Biochemist: The target is bacterial prephenate dehydrogenase: MAKAICDRLCIIGVGLIGGSLGMAVRRRGLANRVVGVGRNAERLQIALQAGAIDDATTSLQEGVTGADLVVVCTPVGLIVPTIRLFHQWLSSECVVTDVGSVKNTIVQQATDLLGERFVGGHPMAGSEQTGVHNARADLFEGTPWALTPTETTSPDALQKVTALAQGVGAQVITADPNEHDRAVALTSHLPHALALALVHVAENTPYPQLIGGSFRDGTRVAASSPELWRDIFLHNREHVLWAIDEFIGKLQEVRSAIADEDAETVQRLFTDARLLRQAFGL

The starting minibinder is: SRGRSGKELEEERRRERRFAELSREITDLLDEAAAHGRRTGRWTDADWQQLEDLRVLFAEFRAYHGLMGATDDMLDFMEEIVDQLRALIRK

Predicted starting complex, target first:
């Protein structure tokens, strides 16, 4: 039996993540009221009917007034802009978190506006689908949710957002905002860059019928939203560039071992990679 | 990054036209709100900070537009800037 973490939860942006959060919170009684904010009244009506929110408004001011917890679920590039639009209407006790996949700049800028009351967040659950009609109350169950407090973050704010993430079934991981961005540059952003490059390198293959499972698996994420990944790459630009450079160095090691016909090194590189992959639990 | 359909290109042109309209309106409203705030004498420090926040945000959207082009989400937030500037002018 879940207990209420807050009286009034405000979700700004009621799509897949925001709608799923609202459904999970309502199903588990984690808030007494859930208010959804968006500019599209039809989408808000869908969210009401799907049980994602208790109340809907197109007004940021109406949404955040009286809230004791606000979750910003807008696209990554618009999280700080959204906070600039509403921060003056918050009570002094209101805690604000976000769901953006990039943290360092967001946490810095949002903390400049909100002080100790902002807690950076990144639920790592998701699907290739978008929109509130794909929202699910169980979206976060068993999945990681990174929280990125700073030295400024109040313990009470961190505790409240931790309780929210845990309350919807997520596994909370605490990380430094910059270390988070560096880590996901390796484990998420680099794989997208590699899939992108692989598809483009193979564009002119004379034998597309020879494409098999390894190419299919290795390029799966290249089908992701171009607009989303453009935003992610540019908002984590320095870490993405660093991750690509690290990969180029490792790929050059592989290339050199092959060019030198160094069978022992080629085999060792594969043996080591299998052990490393196993250590990640994969 | 295959070619875009005629429908997709038409929607991009509509978004860019709307961005230009909102940019002109926000520019005018920023000047009008500043003049109103000076004239009325009733604005609090929070009202002046709100105006400055909206000015910074508009500048950020212009920079973001230079990199990303106009998106529906961006345009929605620009309409919110308009709404807040008009509310300031009514104070």
């Amino acid at each position: 039996m879940a207990k209420a973490i807050c009286d009034r939860l405000c979700i700004i942006g009621v799509g897949l993540i925001g709608g799923s959060l609202g459904m999970a919170v309502r199903r588990r009684g984690l808030a007494n009221r859930v208010v959804g904010v968006g500019r599209n009244a039809e989408r808000l009506q869908i969210a009401l009917q799907a049980g994602a929110i208790d109340d809907a408004t197109t007004s940021l001011q109406e949404g955040v007034t009286g809230a004791d917890l606000v979750v910003v679920c807008t696209p990554v590039g618009l999280i700080v802009p959204t906070i600039r639009l509403f921060h003056q209407w918050l009570s002094s006790e209101c805690v604000v978190t976000d769901v953006g996949s990039v943290k360092n700049t967001i946490v810095q800028q949002a903390t400049d506006l909100l002080g100790e009351r902002f807690v950076g967040g990144h639920p790592m659950a998701g699907s290739e689908q978008t929109g509130v009609h794909n929202a699910r109350a169980d979206l976060f169950e068993g999945t990681p949710w990174a929280l990125t407090p700073t030295e400024t973050t109040s313990p009470d704010a961190l505790q409240k957002v931790t309780a929210l993430a845990q309350g919807v079934g997520a596994q909370v991981i605490t990380a430094d905002p910059n270390e988070h961005d560096r880590a996901v540059a390796l484990t998420s952003h680099l794989p997208h860059a590699l899939a992108l490059a692989l598809v483009h390198v193979a564009e002119n293959t004379p034998y597309p019928q020879l494409i098999g499972g390894s190419f299919r698996d290795g390029t799966r994420v290249a089908a992701s939203s171009p607009e989303l990944w453009r935003d992610i790459f540019l908002h984590n630009r320095e870490h993405v560039l660093w991750a690509i450079d690290e990969f180029i160095g490792k790929l050059q090691e592989v290339r050199s071992a092959i060019a030198d016909e160094d069978a022992e090194t080629v085999q060792r590189l594969f043996t080591d990679a299998r052990l490393l992959r196993q250590a990640f639990g994969l | 990054s295959r070619g875009r359909s005629g429908k997709e290109l038409e929607e991009e042109r509509r978004r860019e036209r709307r961005f230009a309209e909102l940019s002109r309106e926000i520019t005018d409203l920023l000047d009008e709100a500043a003049a109103h705030g000076r004239r009325t004498g009733r604005w609090t420090d929070a009202d002046w900070q709100q105006l400055e926040d909206l000015r910074v945000l508009f500048a950020e959207f212009r920079a973001y537009h230079g990199l990303m082009g106009a998106t529906d989400d961006m345009l929605d937030f620009m309409e919110e800037i308009v709404d807040q500037l008009r509310a300031l002018i009514r104070k």

Structural biologist: The structures and effects we discuss are computed predictions, plausible but not verified by measurement.

Biochemist: Does the D83W variant hold on to the target more tightly?

Structural biologist: Seemingly not; its predicted grip stays similar. D83, on the binder's third helix, forms a salt bridge with target R39. Tryptophan gives that up and only grazes target Q61, while binder E79 and E80 also lose their bridges to R39. Those charge pairs appear dispensable, and the starting design remains our baseline.

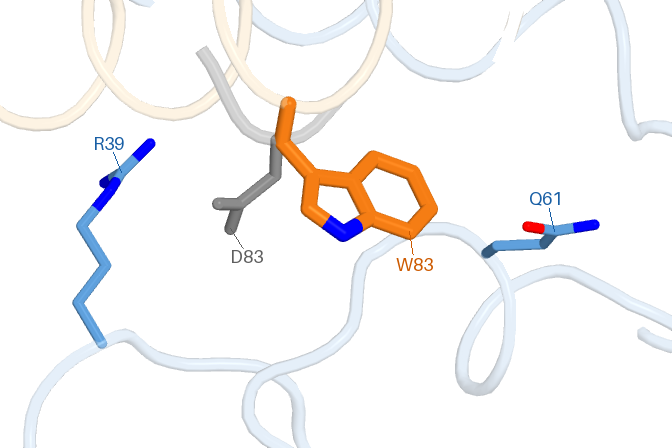
D83W near target R39 and Q61, with the old side chain gray, the new one orange and target residues blue. Throughout, dashed lines are the polar contacts of just the one model drawn; the text goes by what most predictions agree on, which may be fewer bonds.

Biochemist: Is D76Q worth synthesizing if my goal is tighter binding?

Structural biologist: Probably not; modelled binding looks unchanged. Glutamine rests against target R39 from the third helix, as aspartate does. Binder V56 gains contact with target R84, while binder E79 and D83 lose their bridges to R39. We keep the aspartate.

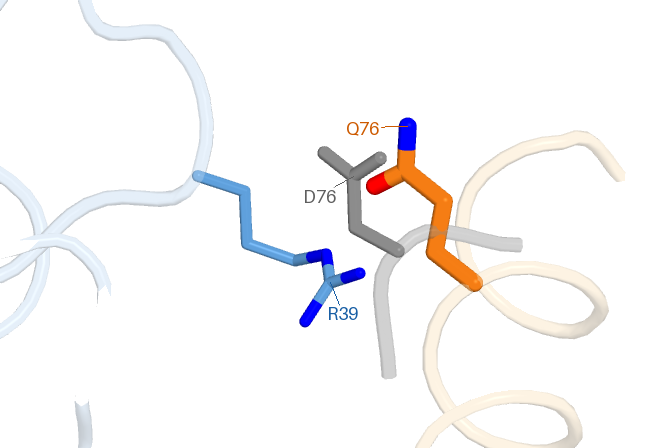
D76Q beside target R39.

Biochemist: Before I put F61V on the order sheet, does it hurt binding?

Structural biologist: No, it is actually predicted to help. F61, on the binder's second helix, lies against target L78 and P81, whereas valine makes no lasting contact with the target. Lost contacts alone don't explain a gain, but the ring may crowd this surface. F61V enters the baseline.

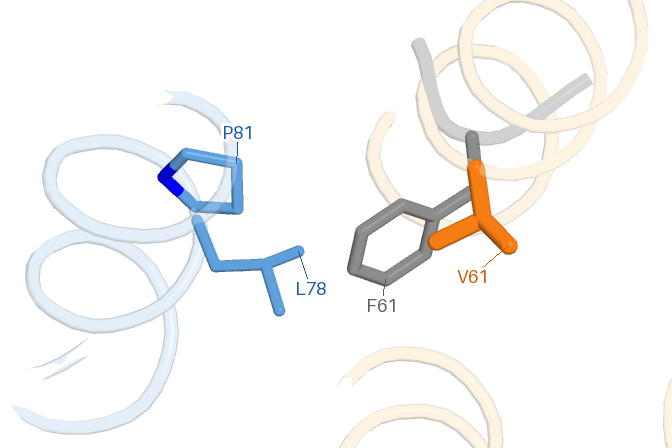
F61V with target L78 and P81.

Biochemist: I claim Y64L is a better binder than that baseline. Agree or disagree?

Structural biologist: Disagree; it's computed to be about equal. From the second helix, tyrosine touches target G77, L78 and H235 and hydrogen-bonds to D231. Leucine, lacking the ring and hydroxyl, retains only L78. The contacts don't reveal why that costs so little. Y64 stays.

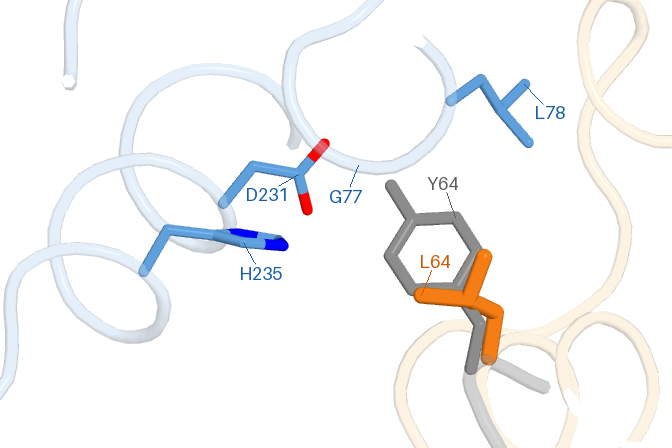
Y64L among target G77, L78, D231 and H235.

Biochemist: Does E79T give a firmer hold on the target?

Structural biologist: Apparently not; the modelled hold is much the same. In this baseline, the third-helix glutamate only brushes target R39. Threonine makes a hydrogen bond to that arginine, but with no evident benefit, so we leave it out.

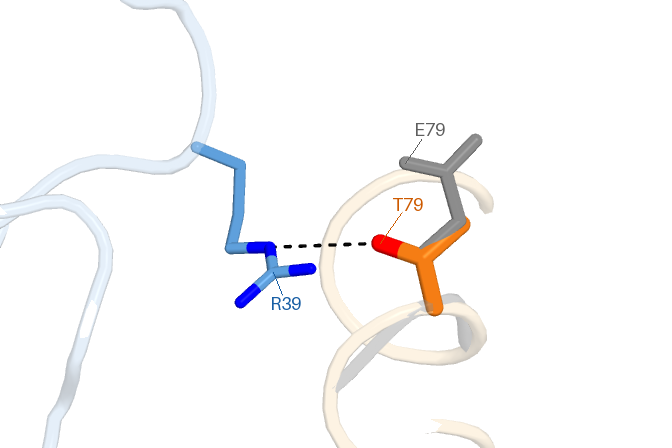
E79T next to target R39.

Biochemist: Is F77V worth making for tighter binding?

Structural biologist: Yes, likely worth it; predicted binding improves. The phenylalanine on the third helix spans target L78, P81 and L85, while valine touches just L78. Meanwhile, binder D53 gains a hydrogen bond to target H87, and binder V56 and E60 settle against target R84. A smaller hydrophobic group may let the neighboring helix sit better. F77V joins F61V in the baseline.

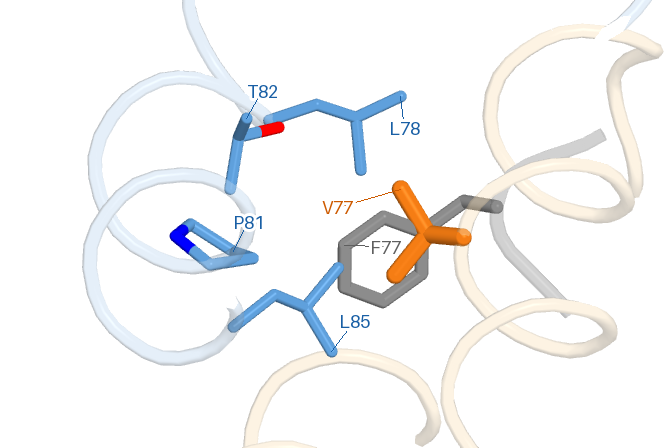
F77V facing target L78, P81, T82 and L85.

Biochemist: Before I order V77P, does it hurt binding?

Structural biologist: Yes, predicted binding suffers badly. Valine's contact with target L78 disappears, and proline scarcely reaches target L85. Proline also lacks the backbone amide hydrogen that helices rely on, so it probably distorts the third helix. We keep valine.

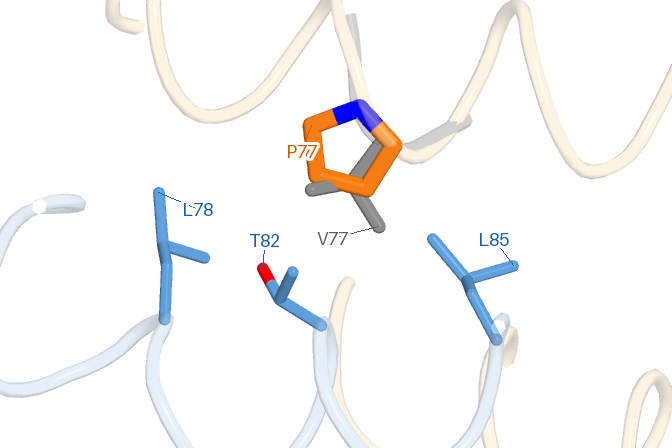
V77P with target L78, T82 and L85.

Biochemist: My next claim is that Q84M binds better than the baseline. Do you agree?

Structural biologist: I disagree; it is expected to bind far worse. Binder Q84, on the third helix, hydrogen-bonds to the backbone of target L85 and leans on target W89. Methionine touches both residues but cannot donate that bond, which suggests that nonpolar contact is a poor substitute here. Glutamine stays.

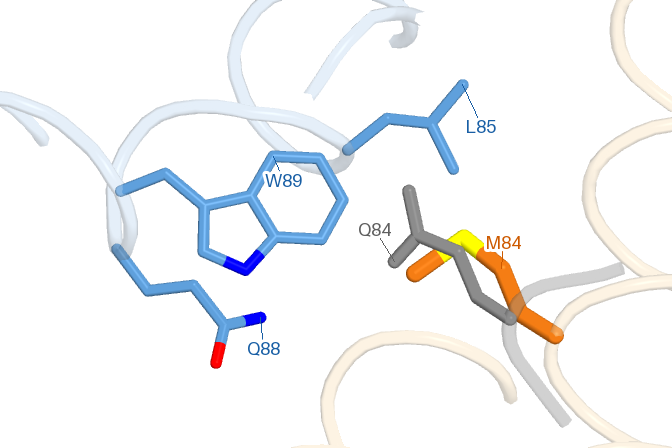
Q84M near target L85, Q88 and W89.

Biochemist: Does the V56Y variant grip the target more tightly?

Structural biologist: Seemingly not; its computed grip is similar. Valine and tyrosine both lie against target R84 from the second helix. The ring seems to fit but finds no new partner, so the baseline stands.

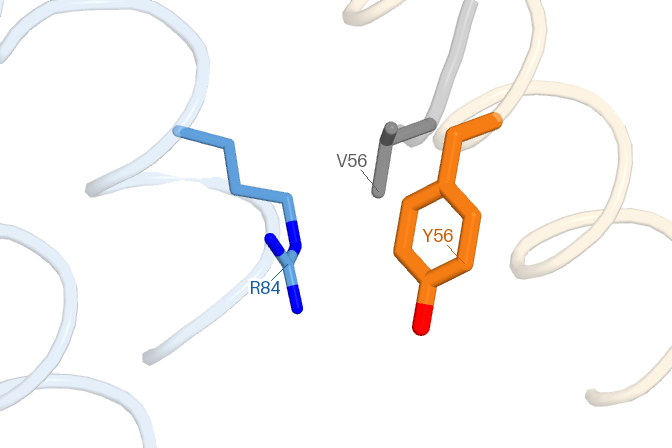
V56Y alongside target R84.

Biochemist: Would D73M be worth synthesizing for better affinity?

Structural biologist: No, it is predicted to bind worse. D73, on the binder's third helix, sits against P75 in a target loop. Methionine keeps that contact and adds target T74, so the contacts don't account for the decline. Perhaps a short, polar side chain suits this spot better. We retain aspartate.

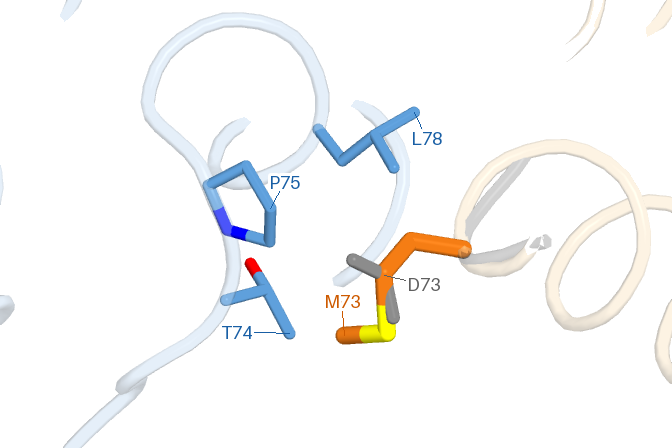
D73M with target T74, P75 and L78.

Biochemist: If I put D76E on the order sheet, am I hurting binding?

Structural biologist: No, it's essentially neutral in the predictions. Glutamate keeps the charge, adds length and still rests on target R39. Together with D76Q, this suggests that neither charge nor exact reach matters much here. The baseline is unchanged.

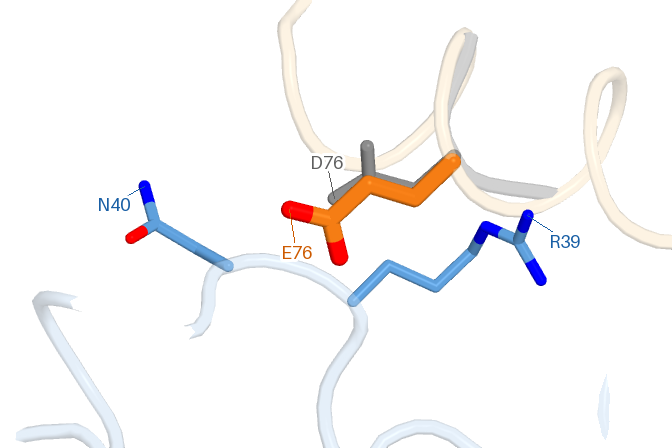
D76E near target R39 and N40.

Biochemist: I say L57A is a better binder than the baseline. Agree or disagree?

Structural biologist: Agree; it is predicted to bind far better. On the second helix, leucine contacts target P81, R84 and L85, and alanine keeps P81 and R84. Binder D53 now nestles against target R84 and H87, and binder E60 against target P81, although binder E79 loses a packing contact with target R39. My inference is that removing bulk lets the binder and target helices fit more snugly. L57A is carried forward with both valines.

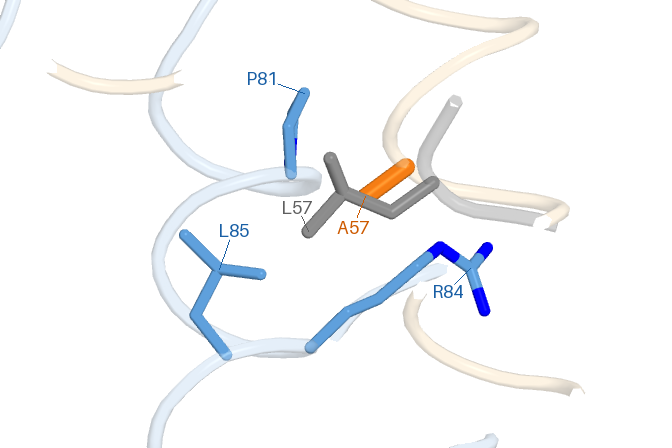
L57A facing target P81, R84 and L85.

Biochemist: Does Y64N hold the target any more tightly?

Structural biologist: It seems not; predicted binding is about level. The shorter asparagine keeps target G77 but loses tyrosine's contacts with L78, D231 and H235, including the hydrogen bond. Binder M68 also loses its backbone hydrogen bond to target R230. As with leucine, the tyrosine's interactions look replaceable, but nothing is gained, so it stays.

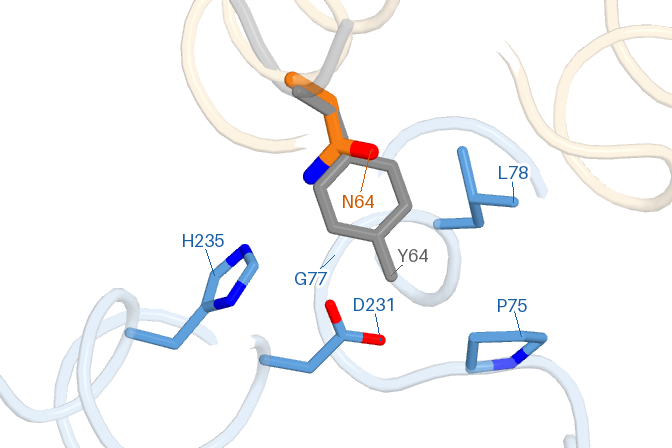
Y64N among target P75, G77, L78, D231 and H235.

Biochemist: Is E79Q worth a synthesis if I want tighter binding?

Structural biologist: Probably not; computed binding hardly moves. In the current baseline, binder E79 forms a salt bridge with target R39, while neutral glutamine simply touches it. Contact with target Q88 also passes from binder Q50 to Q49. As with threonine, the charge seems optional. We keep E79.

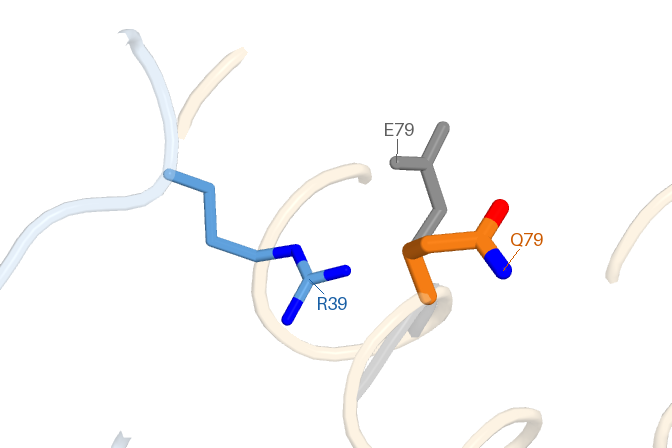
E79Q beside target R39.

Biochemist: Before A57Y goes on the order sheet, does it hurt binding?

Structural biologist: Yes, modelled binding suffers severely. Tyrosine meets target L85 instead of alanine's partners, P81 and R84. Binder D53 stops packing against target R84 and H87, and binder Q50 loses target Q88. The ring probably props the helices apart, which fits alanine also outperforming leucine. Alanine stays.

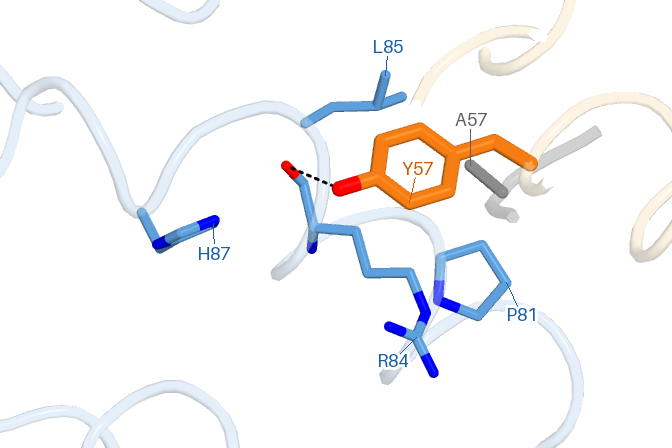
A57Y with target P81, R84, L85 and H87.

Biochemist: Suppose I claim E80M binds better than the baseline. Would you agree?

Structural biologist: No; the prediction is about equal. On the third helix, glutamate forms a salt bridge with target R39 and touches L60 and L85. Methionine lies against R39 and L60 without the charge pairing, while binder L54 picks up target L85. These shifts may offset each other, and the baseline holds.

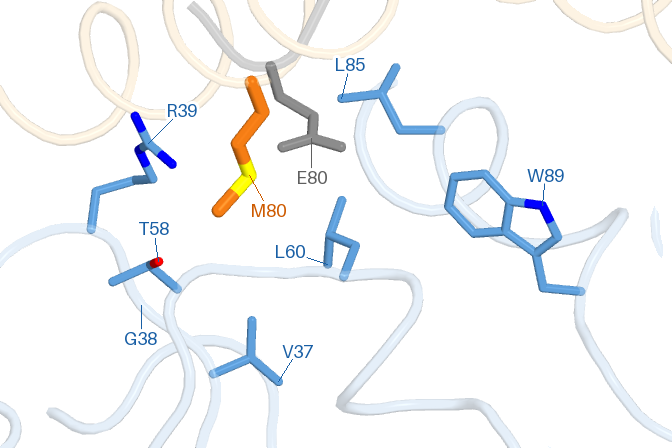
E80M with nearby target residues, including R39, L60 and L85.

Biochemist: Does the L67R variant cling to the target more tightly?

Structural biologist: Seemingly not; its expected grip stays similar. Arginine contacts target L234 from the second helix just as leucine does, presumably through the nonpolar stretch of its side chain. Binder Q50 loses contact with target Q88, and the added charge finds no salt bridge. We keep leucine.

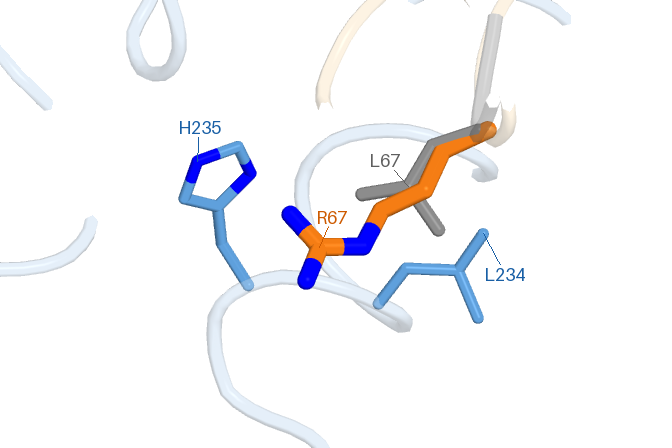
L67R near target L234 and H235.

Biochemist: Which design comes out best overall?

Structural biologist: The one combining L57A, F61V and F77V, which is predicted to bind far better than the start. Its sequence is: SRGRSGKELEEERRRERRFAELSREITDLLDEAAAHGRRTGRWTDADWQQLEDLRVAFAEVRAYHGLMGATDDMLDVMEEIVDQLRALIRK

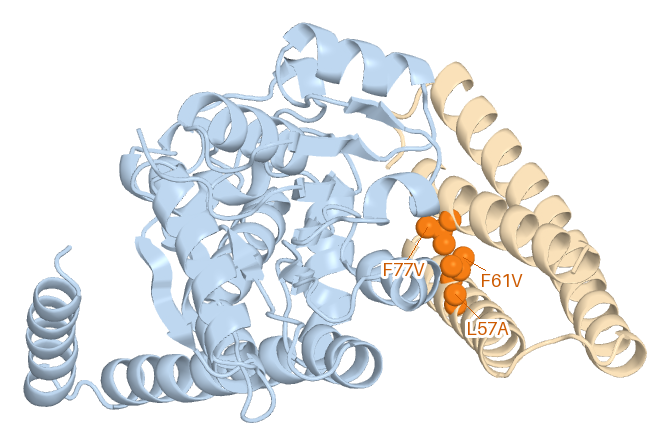
The whole final complex, with the target pale blue, the binder pale orange and side chains that differ from the start as orange spheres.

Biochemist: So what does this target want from a binder?

Structural biologist: The predictions favor compact, nonpolar side chains facing the target's helical surface at L78, P81, R84 and L85. That means alanine at binder position 57 and valine at 61 and 77, each of which beats a larger residue that touches more of the target.

They also favor glutamine at binder position 84, with its hydrogen bond to the backbone of target L85, and aspartate at 73, against target P75. Binder D53 hydrogen-bonds to target H87 and binder E60 pairs with target R84, though no variant tests those directly.

There is more freedom at binder positions 56, 64 and 67, and at 76, 79, 80 and 83 around target R39, where the individual changes leave predicted binding similar. What the predictions argue against is bulk at binder position 57, phenylalanine at 61 or 77, proline at 77, and methionine at 73 or 84.